User: The target is an RNase H-like domain-containing reverse transcriptase protein from Papilionoidea.

Target sequence: MRLMSFKNRLCETPILGYPDQDGEYVVDTDASGIGIGGVLSQVKGEHEQVIAYFSKSLSKPERNYCVTRRELLAVVKTLQHFSKYLLGRKFRLRTDHAALKWLLQFKNPEGQVARWIEQLQEYDFCY

Starting minibinder: MTEEERIAEATEFIHEFARLANEALAEARERGEKFGSESAMRVQVAAKVSKRIMKKRGMTIEEFNELQKLFLESQ

This is the structural model for those sequences.
Amino acid sequence: MRLMSFKNRLCETPILGYPDQDGEYVVDTDASGIGIGGVLSQVKGEHEQVIAYFSKSLSKPERNYCVTRRELLAVVKTLQHFSKYLLGRKFRLRTDHAALKWLLQFKNPEGQVARWIEQLQEYDFCY
Amino acid sequence: MTEEERIAEATEFIHEFARLANEALAEARERGEKFGSESAMRVQVAAKVSKRIMKKRGMTIEEFNELQKLFLESQ
């Protein structure tokens, strides 16, 4: 009770980075040689405020992906992580533009590429 | 630990992360720091902040992601 009393200890700071109902959601993704990450932010006035962060270490096979494929993995995994916030609303996706164009322009995609295209189509984003 | 206590812990943790990440981004912009694209900068700043907090609290990336998932699901 006393340790977790929400009523007694929130008066100093309204929750910074807490979602606001009016602001545009923005997703940023990035990949490195050993990991991937994503940031969920919301536009509040003229500012983009970080709400949450996702990261994942790359598996041994994933470390062997080329740069483009690692960037796409970052997008797919980040959207999956934030899907509760993102499904059913429009958001801005900021990522490697060339990598995303490469994926979405595939003619007759197969395997992982096809599955990634299908997963991304569930979301309503601009970039 | 009860489910309610876990959610409260996750909430406190994520709010600390968000506050520090937004401060770090503001400071980086004031100093004119650049990390390439905007997305790379925001992710890399957030990664640095998260690593410091995870080290301070003795947690792994997997534990951090799980706490965040718990927070998001409680909204």

All structures and binding changes here are computed predictions, not lab measurements. What happens with Ala8Met in the binder's first helix and Val43Asp in its second?

Reply: Predicted affinity is far lower. Val43 lies against target Asp28 to Asp30 and Gly37 to Val39, whereas Asp43 touches only target Tyr53, and the binder shifts position. Residue 8 makes no steady contact either way. Repulsion from the target's aspartates is plausible, though the swaps are not separated. The start remains the incumbent.

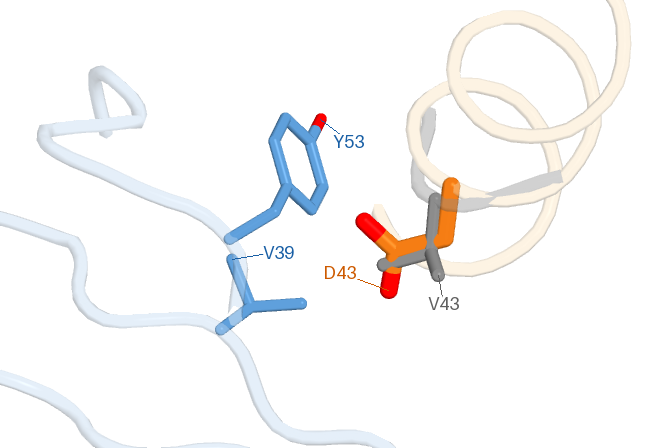
Val43Asp with target Val39 and Tyr53, the old binder laid onto the new pose, showing the old side chain gray, the new orange and target residues blue. Dashes in these pictures mark polar contacts in a single prediction; the text follows the consensus of the predictions, so the two can differ.

User: What about Ala8Ile alone?

Reply: It is predicted to be neutral. Neither side chain engages the target steadily, so the added bulk seems to have nothing to act on.

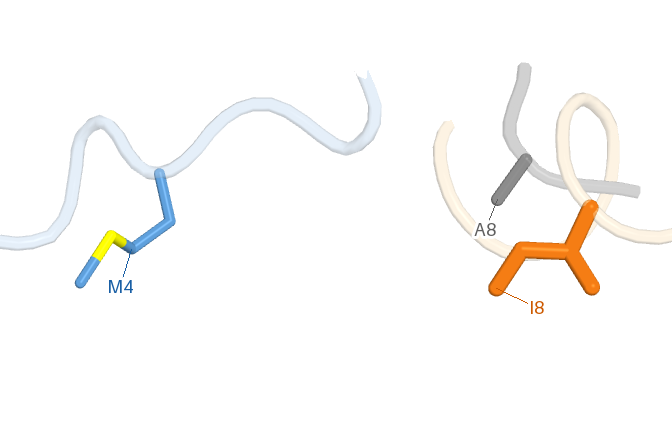
Ala8Ile with target Met4.

User: And Phe17Ile in helix 1 with Ala47Pro in helix 2?

Reply: This design is expected to be a much weaker binder. Phe17 rests on target Val50, Ala52 and Tyr53, and isoleucine keeps none of those contacts. Ala47 sits against target Tyr53, which proline only grazes. Losing the ring could be responsible, as could proline's tendency to distort helices.

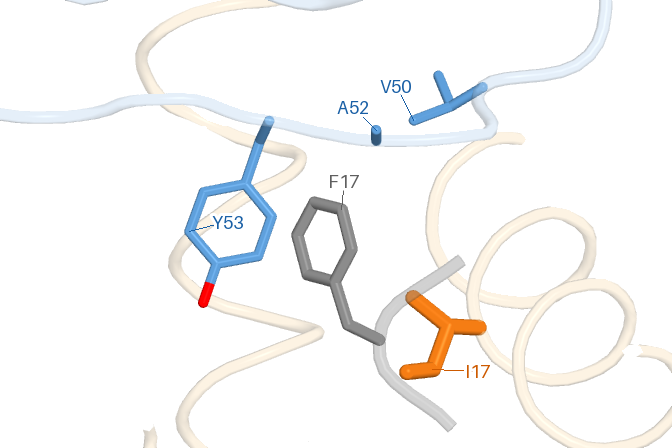
Phe17Ile with target Val50, Ala52 and Tyr53.

User: How does Asn22Arg, in helix 1, fare?

Reply: It is predicted to impair binding. Asn22 fits against target Gln49 and Val50 and hydrogen-bonds to the latter's backbone, while arginine merely brushes target His47 and Glu48. Binder Arg29 gains a salt bridge to target Glu48, but that apparently cannot replace the short amide's fit.

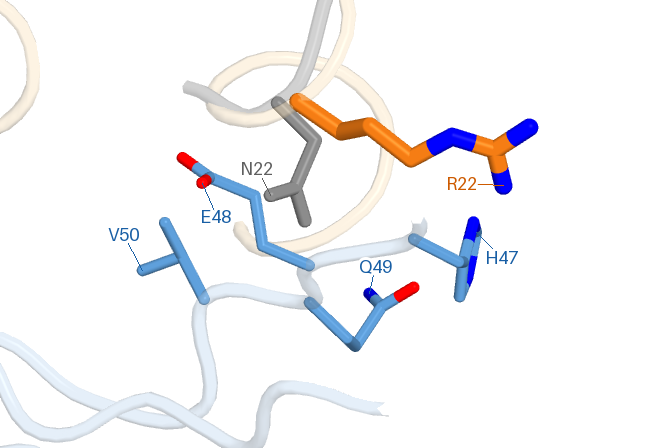
Asn22Arg with target His47, Glu48, Gln49 and Val50.

User: What of Ala46Lys in helix 2 with Leu72Ala in helix 3?

Reply: The pair is expected to reduce affinity sharply. In the incumbent, Ala46 meets target Tyr53, and Leu72 meets target Phe82 and Tyr85. The new design cannot be placed reliably on the target, so crowding by lysine and lost hydrophobic contact are only guesses.

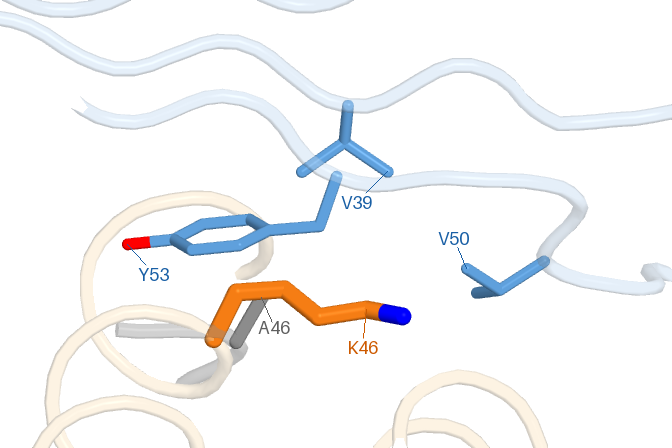
Ala46Lys with target Val39, Val50 and Tyr53.

User: And Leu72Val by itself?

Reply: Predicted affinity is about the same. Valine still reaches target Phe82 and Tyr85, although binder Asn65 loses touch with target Phe54. These aromatic rings seem to accept a smaller hydrophobic partner.

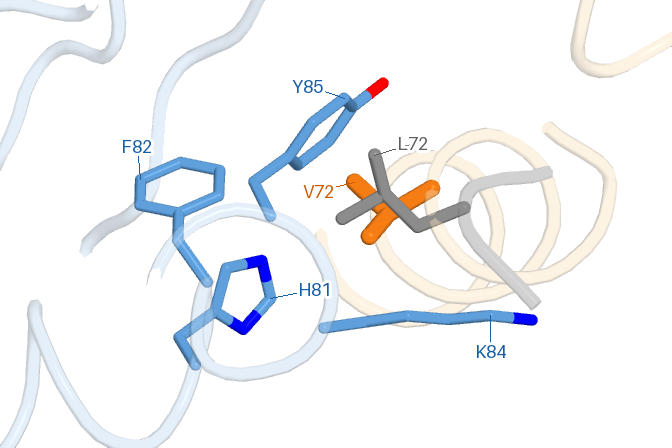
Leu72Val with target His81, Phe82, Lys84 and Tyr85.

User: What do Ala18Trp in helix 1 and Gln68Tyr in helix 3 do?

Reply: They are predicted to be strongly deleterious. Ala18 skims target Val50 and Ile51, while tryptophan leans on target Leu16. Tyr68 keeps glutamine's contact with target Ala52 but loses both the packing and the backbone hydrogen bond with target Tyr53. Either bulky ring might disturb the fit along this strand.

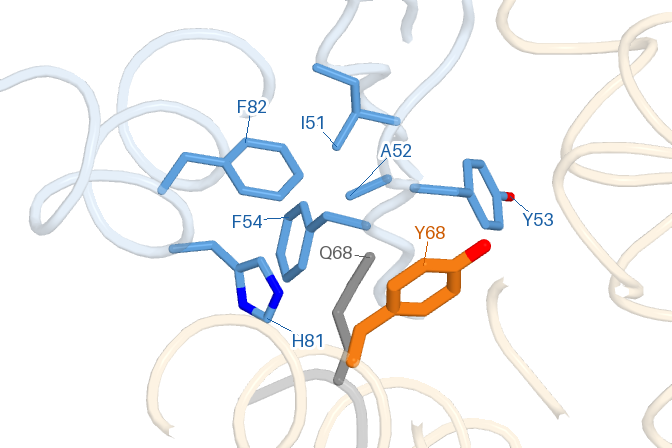
Gln68Tyr with target Ile51 to Phe54, His81 and Phe82.

User: How about Glu38Asn in helix 2?

Reply: It is expected to leave affinity essentially unchanged. The swap removes a negative charge near target Glu48, and asparagine finds no steady partner. That repulsion presumably costs little.

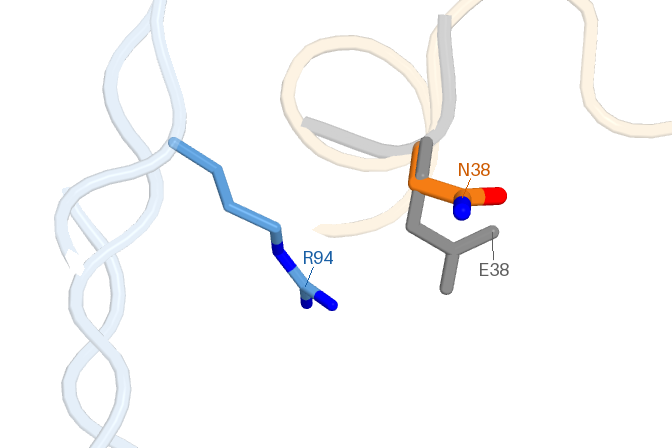
Glu38Asn with target Arg94.

User: And His15Tyr in helix 1?

Reply: The swap is predicted to be neutral. Neither ring makes lasting contact with the target, which suggests the position lies outside the interface.

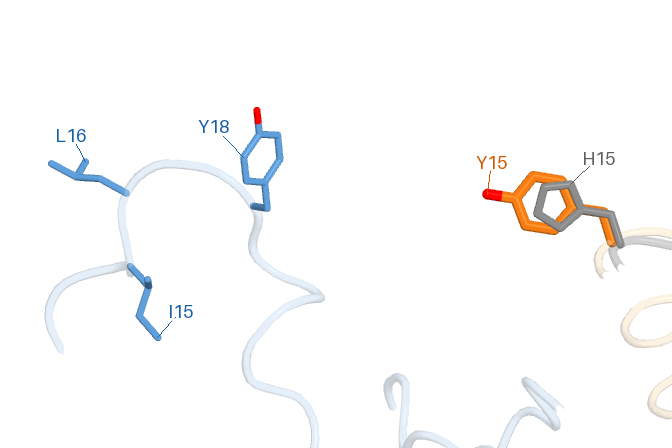
His15Tyr with target Ile15, Leu16 and Tyr18.

User: What does Val43Arg do?

Reply: Predicted affinity is lower. Arginine forms a salt bridge with target Asp30 but gives up valine's contacts with target Thr29, Gly37 and Gly38. Binder Ser39 also loses its hydrogen bond to the backbone of target Thr29. A compact fit against the glycines seems to matter more than complementary charge.

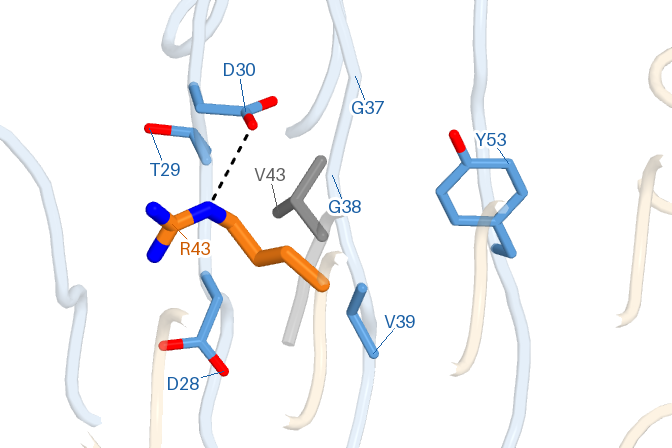
Val43Arg with target Asp28 to Asp30, Gly37 to Val39 and Tyr53.

User: And Ile61Glu in helix 3?

Reply: It is predicted to improve binding, and this design becomes the incumbent. Isoleucine simply rests on target Ser55. Glutamate contacts target Ser55 and Lys56, and hydrogen-bonds to Ser55 and the backbone of target Ser57. This polar stretch of strand appears to suit a hydrogen-bond acceptor.

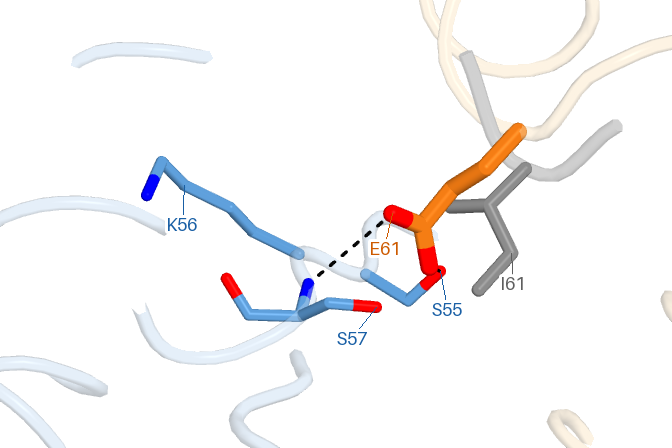
Ile61Glu with target Ser55, Lys56 and Ser57.

User: On that design, what about Gln75Val at the binder's tail?

Reply: Predicted affinity hardly moves, so Gln75 stays. Valine settles against target Tyr85, which glutamine only grazes, but a contact at a possibly mobile chain end may be worth little.

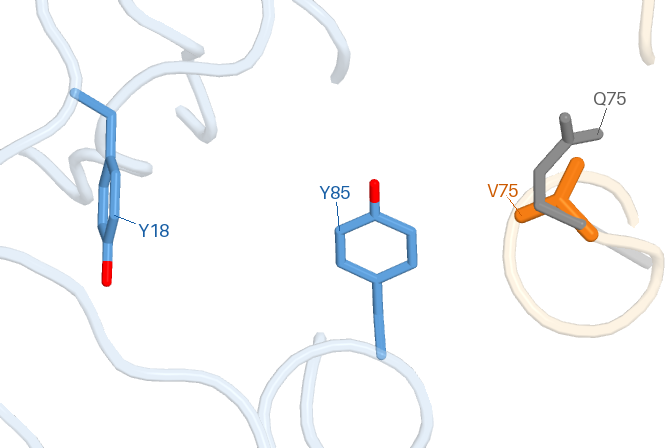
Gln75Val with target Tyr18 and Tyr85.

User: What about Gly36Lys, in the loop before helix 2, with Ser50Ala in that helix?

Reply: Together they are expected to enhance affinity, and both join the incumbent. Gly36 has no steady contact, whereas lysine forms salt bridges with target Asp30 and Glu71. Binder residue 50 lies against target Tyr53 before and after. The charge pairing is an attractive explanation, but alanine also favors helices, and the credit cannot be divided.

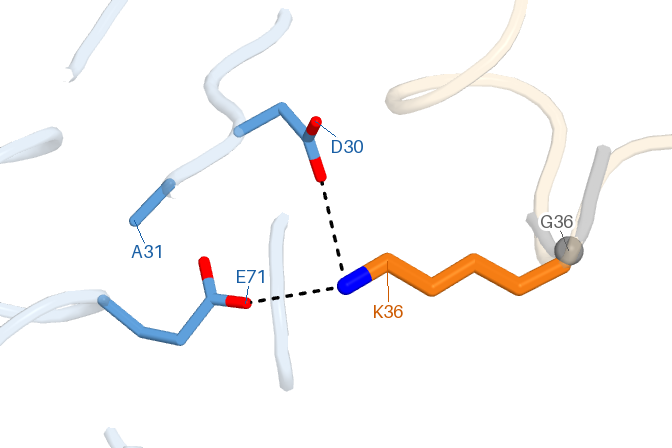
Gly36Lys with target Asp30, Ala31 and Glu71.

User: How does Arg42Tyr in helix 2 compare?

Reply: It is expected to bind about equally well, and Arg42 stays. Arginine forms salt bridges with target Asp28 and Glu48 and a hydrogen bond with target Ser41, but sits near the target's positive Arg94. Tyrosine lies against target Asp28, Val39, Glu48 and Val50, hydrogen-bonding to Glu48. Added packing and relief from repulsion may offset the lost bridges.

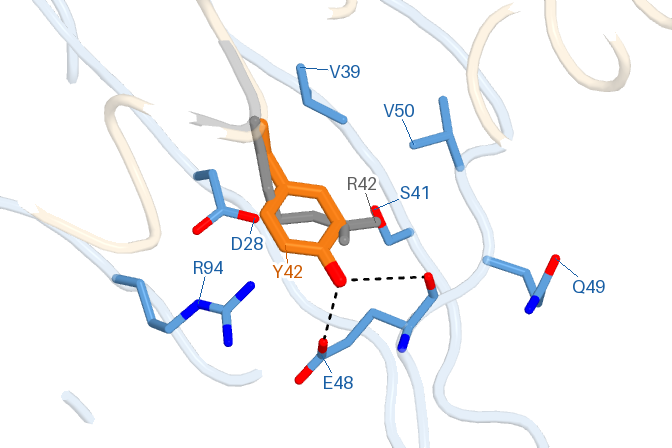
Arg42Tyr with target Asp28, Val39, Ser41, Glu48, Val50 and Arg94.

User: And Asn22Gln with Ala46Phe?

Reply: Predicted affinity is much lower. The longer amide at binder position 22 bonds to the backbone of target Glu48 instead of Val50, and binder Arg42 loses its own bond to that Glu48 backbone. Phe46 adds target Val39 and Val50 to alanine's contact with Tyr53. A misplaced hydrogen bond, crowding by the ring, or both could outweigh the extra packing.

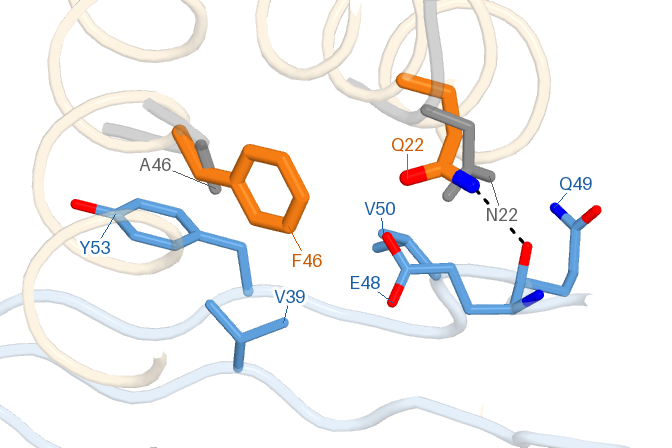
Asn22Gln and Ala46Phe with target Val39, Glu48, Gln49, Val50 and Tyr53.

User: What happens with Leu25Glu in helix 1?

Reply: It is predicted to be deleterious. Leucine lightly touches target Val50, and glutamate lightly touches target Glu48 and Val50. Such faint contacts explain little, though bringing two acids together may be unfavorable.

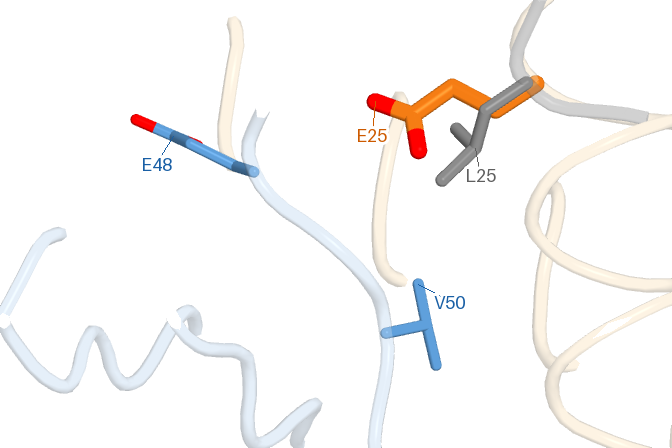
Leu25Glu with target Glu48 and Val50.

User: And Glu73Leu in helix 3?

Reply: Predicted binding is about level, so the swap is not kept. Leucine preserves the contact with target Lys84 without glutamate's salt bridge, suggesting that this bridge contributes little.

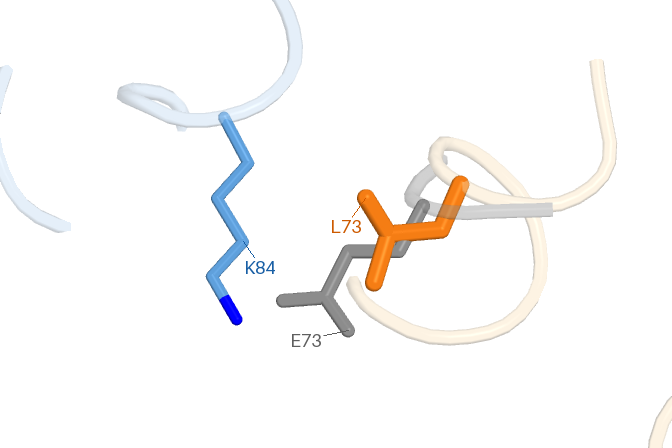
Glu73Leu with target Lys84.

User: What does Ile14Ala in helix 1 do?

Reply: This design is expected to be a stronger binder and becomes the incumbent. Both side chains only skim target Ile51, so local contacts do not explain it. Elsewhere, binder Leu72 reaches target Ala52 and the backbone of binder Asn65 bonds to target His81, while binder Gln68 loses its packing against target Tyr53 and binder Glu73 its salt bridge. The smaller residue may let helix 3 settle differently.

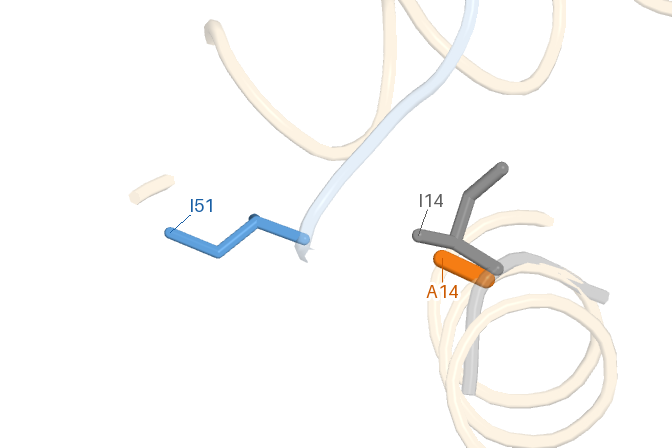
Ile14Ala with target Ile51.

User: How about Glu38Asn with Val43Ser?

Reply: The pair is predicted to impair binding. Asn38 drops the like charge near target Glu48 and makes only glancing contacts. Of valine's broad footprint, Ser43 retains just target Asp30. Since Glu38Asn alone looks neutral in the starting design, losing valine is the likelier cause.

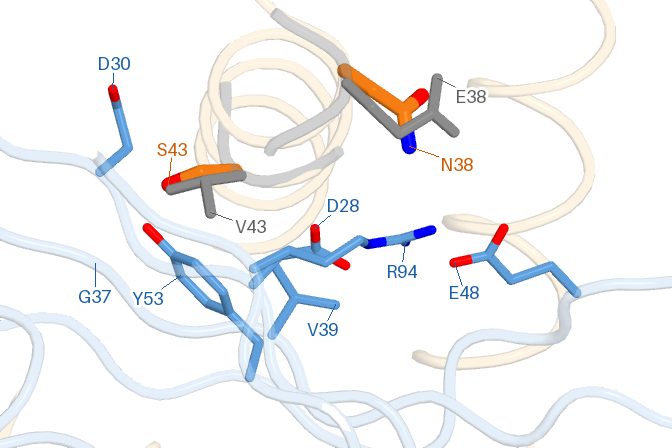
Val43Ser and Glu38Asn with target Asp28, Asp30, Gly37, Val39, Glu48, Tyr53 and Arg94.

User: Which design is best overall?

Reply: The incumbent, carrying Ile14Ala, Gly36Lys, Ser50Ala and Ile61Glu. Its predicted affinity is far higher than the start's, and its interface is modelled with confidence.

Its sequence: MTEEERIAEATEFAHEFARLANEALAEARERGEKFKSESAMRVQVAAKVAKRIMKKRGMTEEEFNELQKLFLESQ

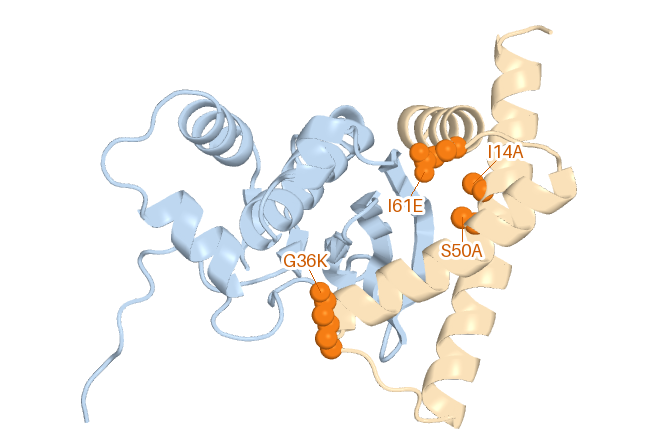
The whole final complex, with the target pale blue, the binder pale orange and side chains that differ from the start as orange spheres.

User: So what does this target want from a binder?

Reply: The predictions favor a close fit to the target's strands. Binder position 43 does best with compact, nonpolar valine against target Gly37 to Val39, and position 22 with asparagine bonded to the backbone of target Val50. Around target Tyr53, they favor the binder's aromatic Phe17, small alanines at 46, 47 and 50, and backbone-bonding Gln68, although that evidence comes from paired swaps.

Around this core, they favor binder Glu61 beside target Ser55 to Ser57, a small residue at binder position 14, and, alongside Ala50, binder Lys36 by target Asp30 and Glu71. Binder position 72 accepts leucine or valine against the target's aromatic rings, and 42 accepts arginine or tyrosine.

The predictions disfavor charged or small polar residues at binder position 43, longer side chains at 22 and an acid at 25. With less certainty about each swap, they also argue against bulk at 18 or 46, tyrosine at 68 and proline at 47.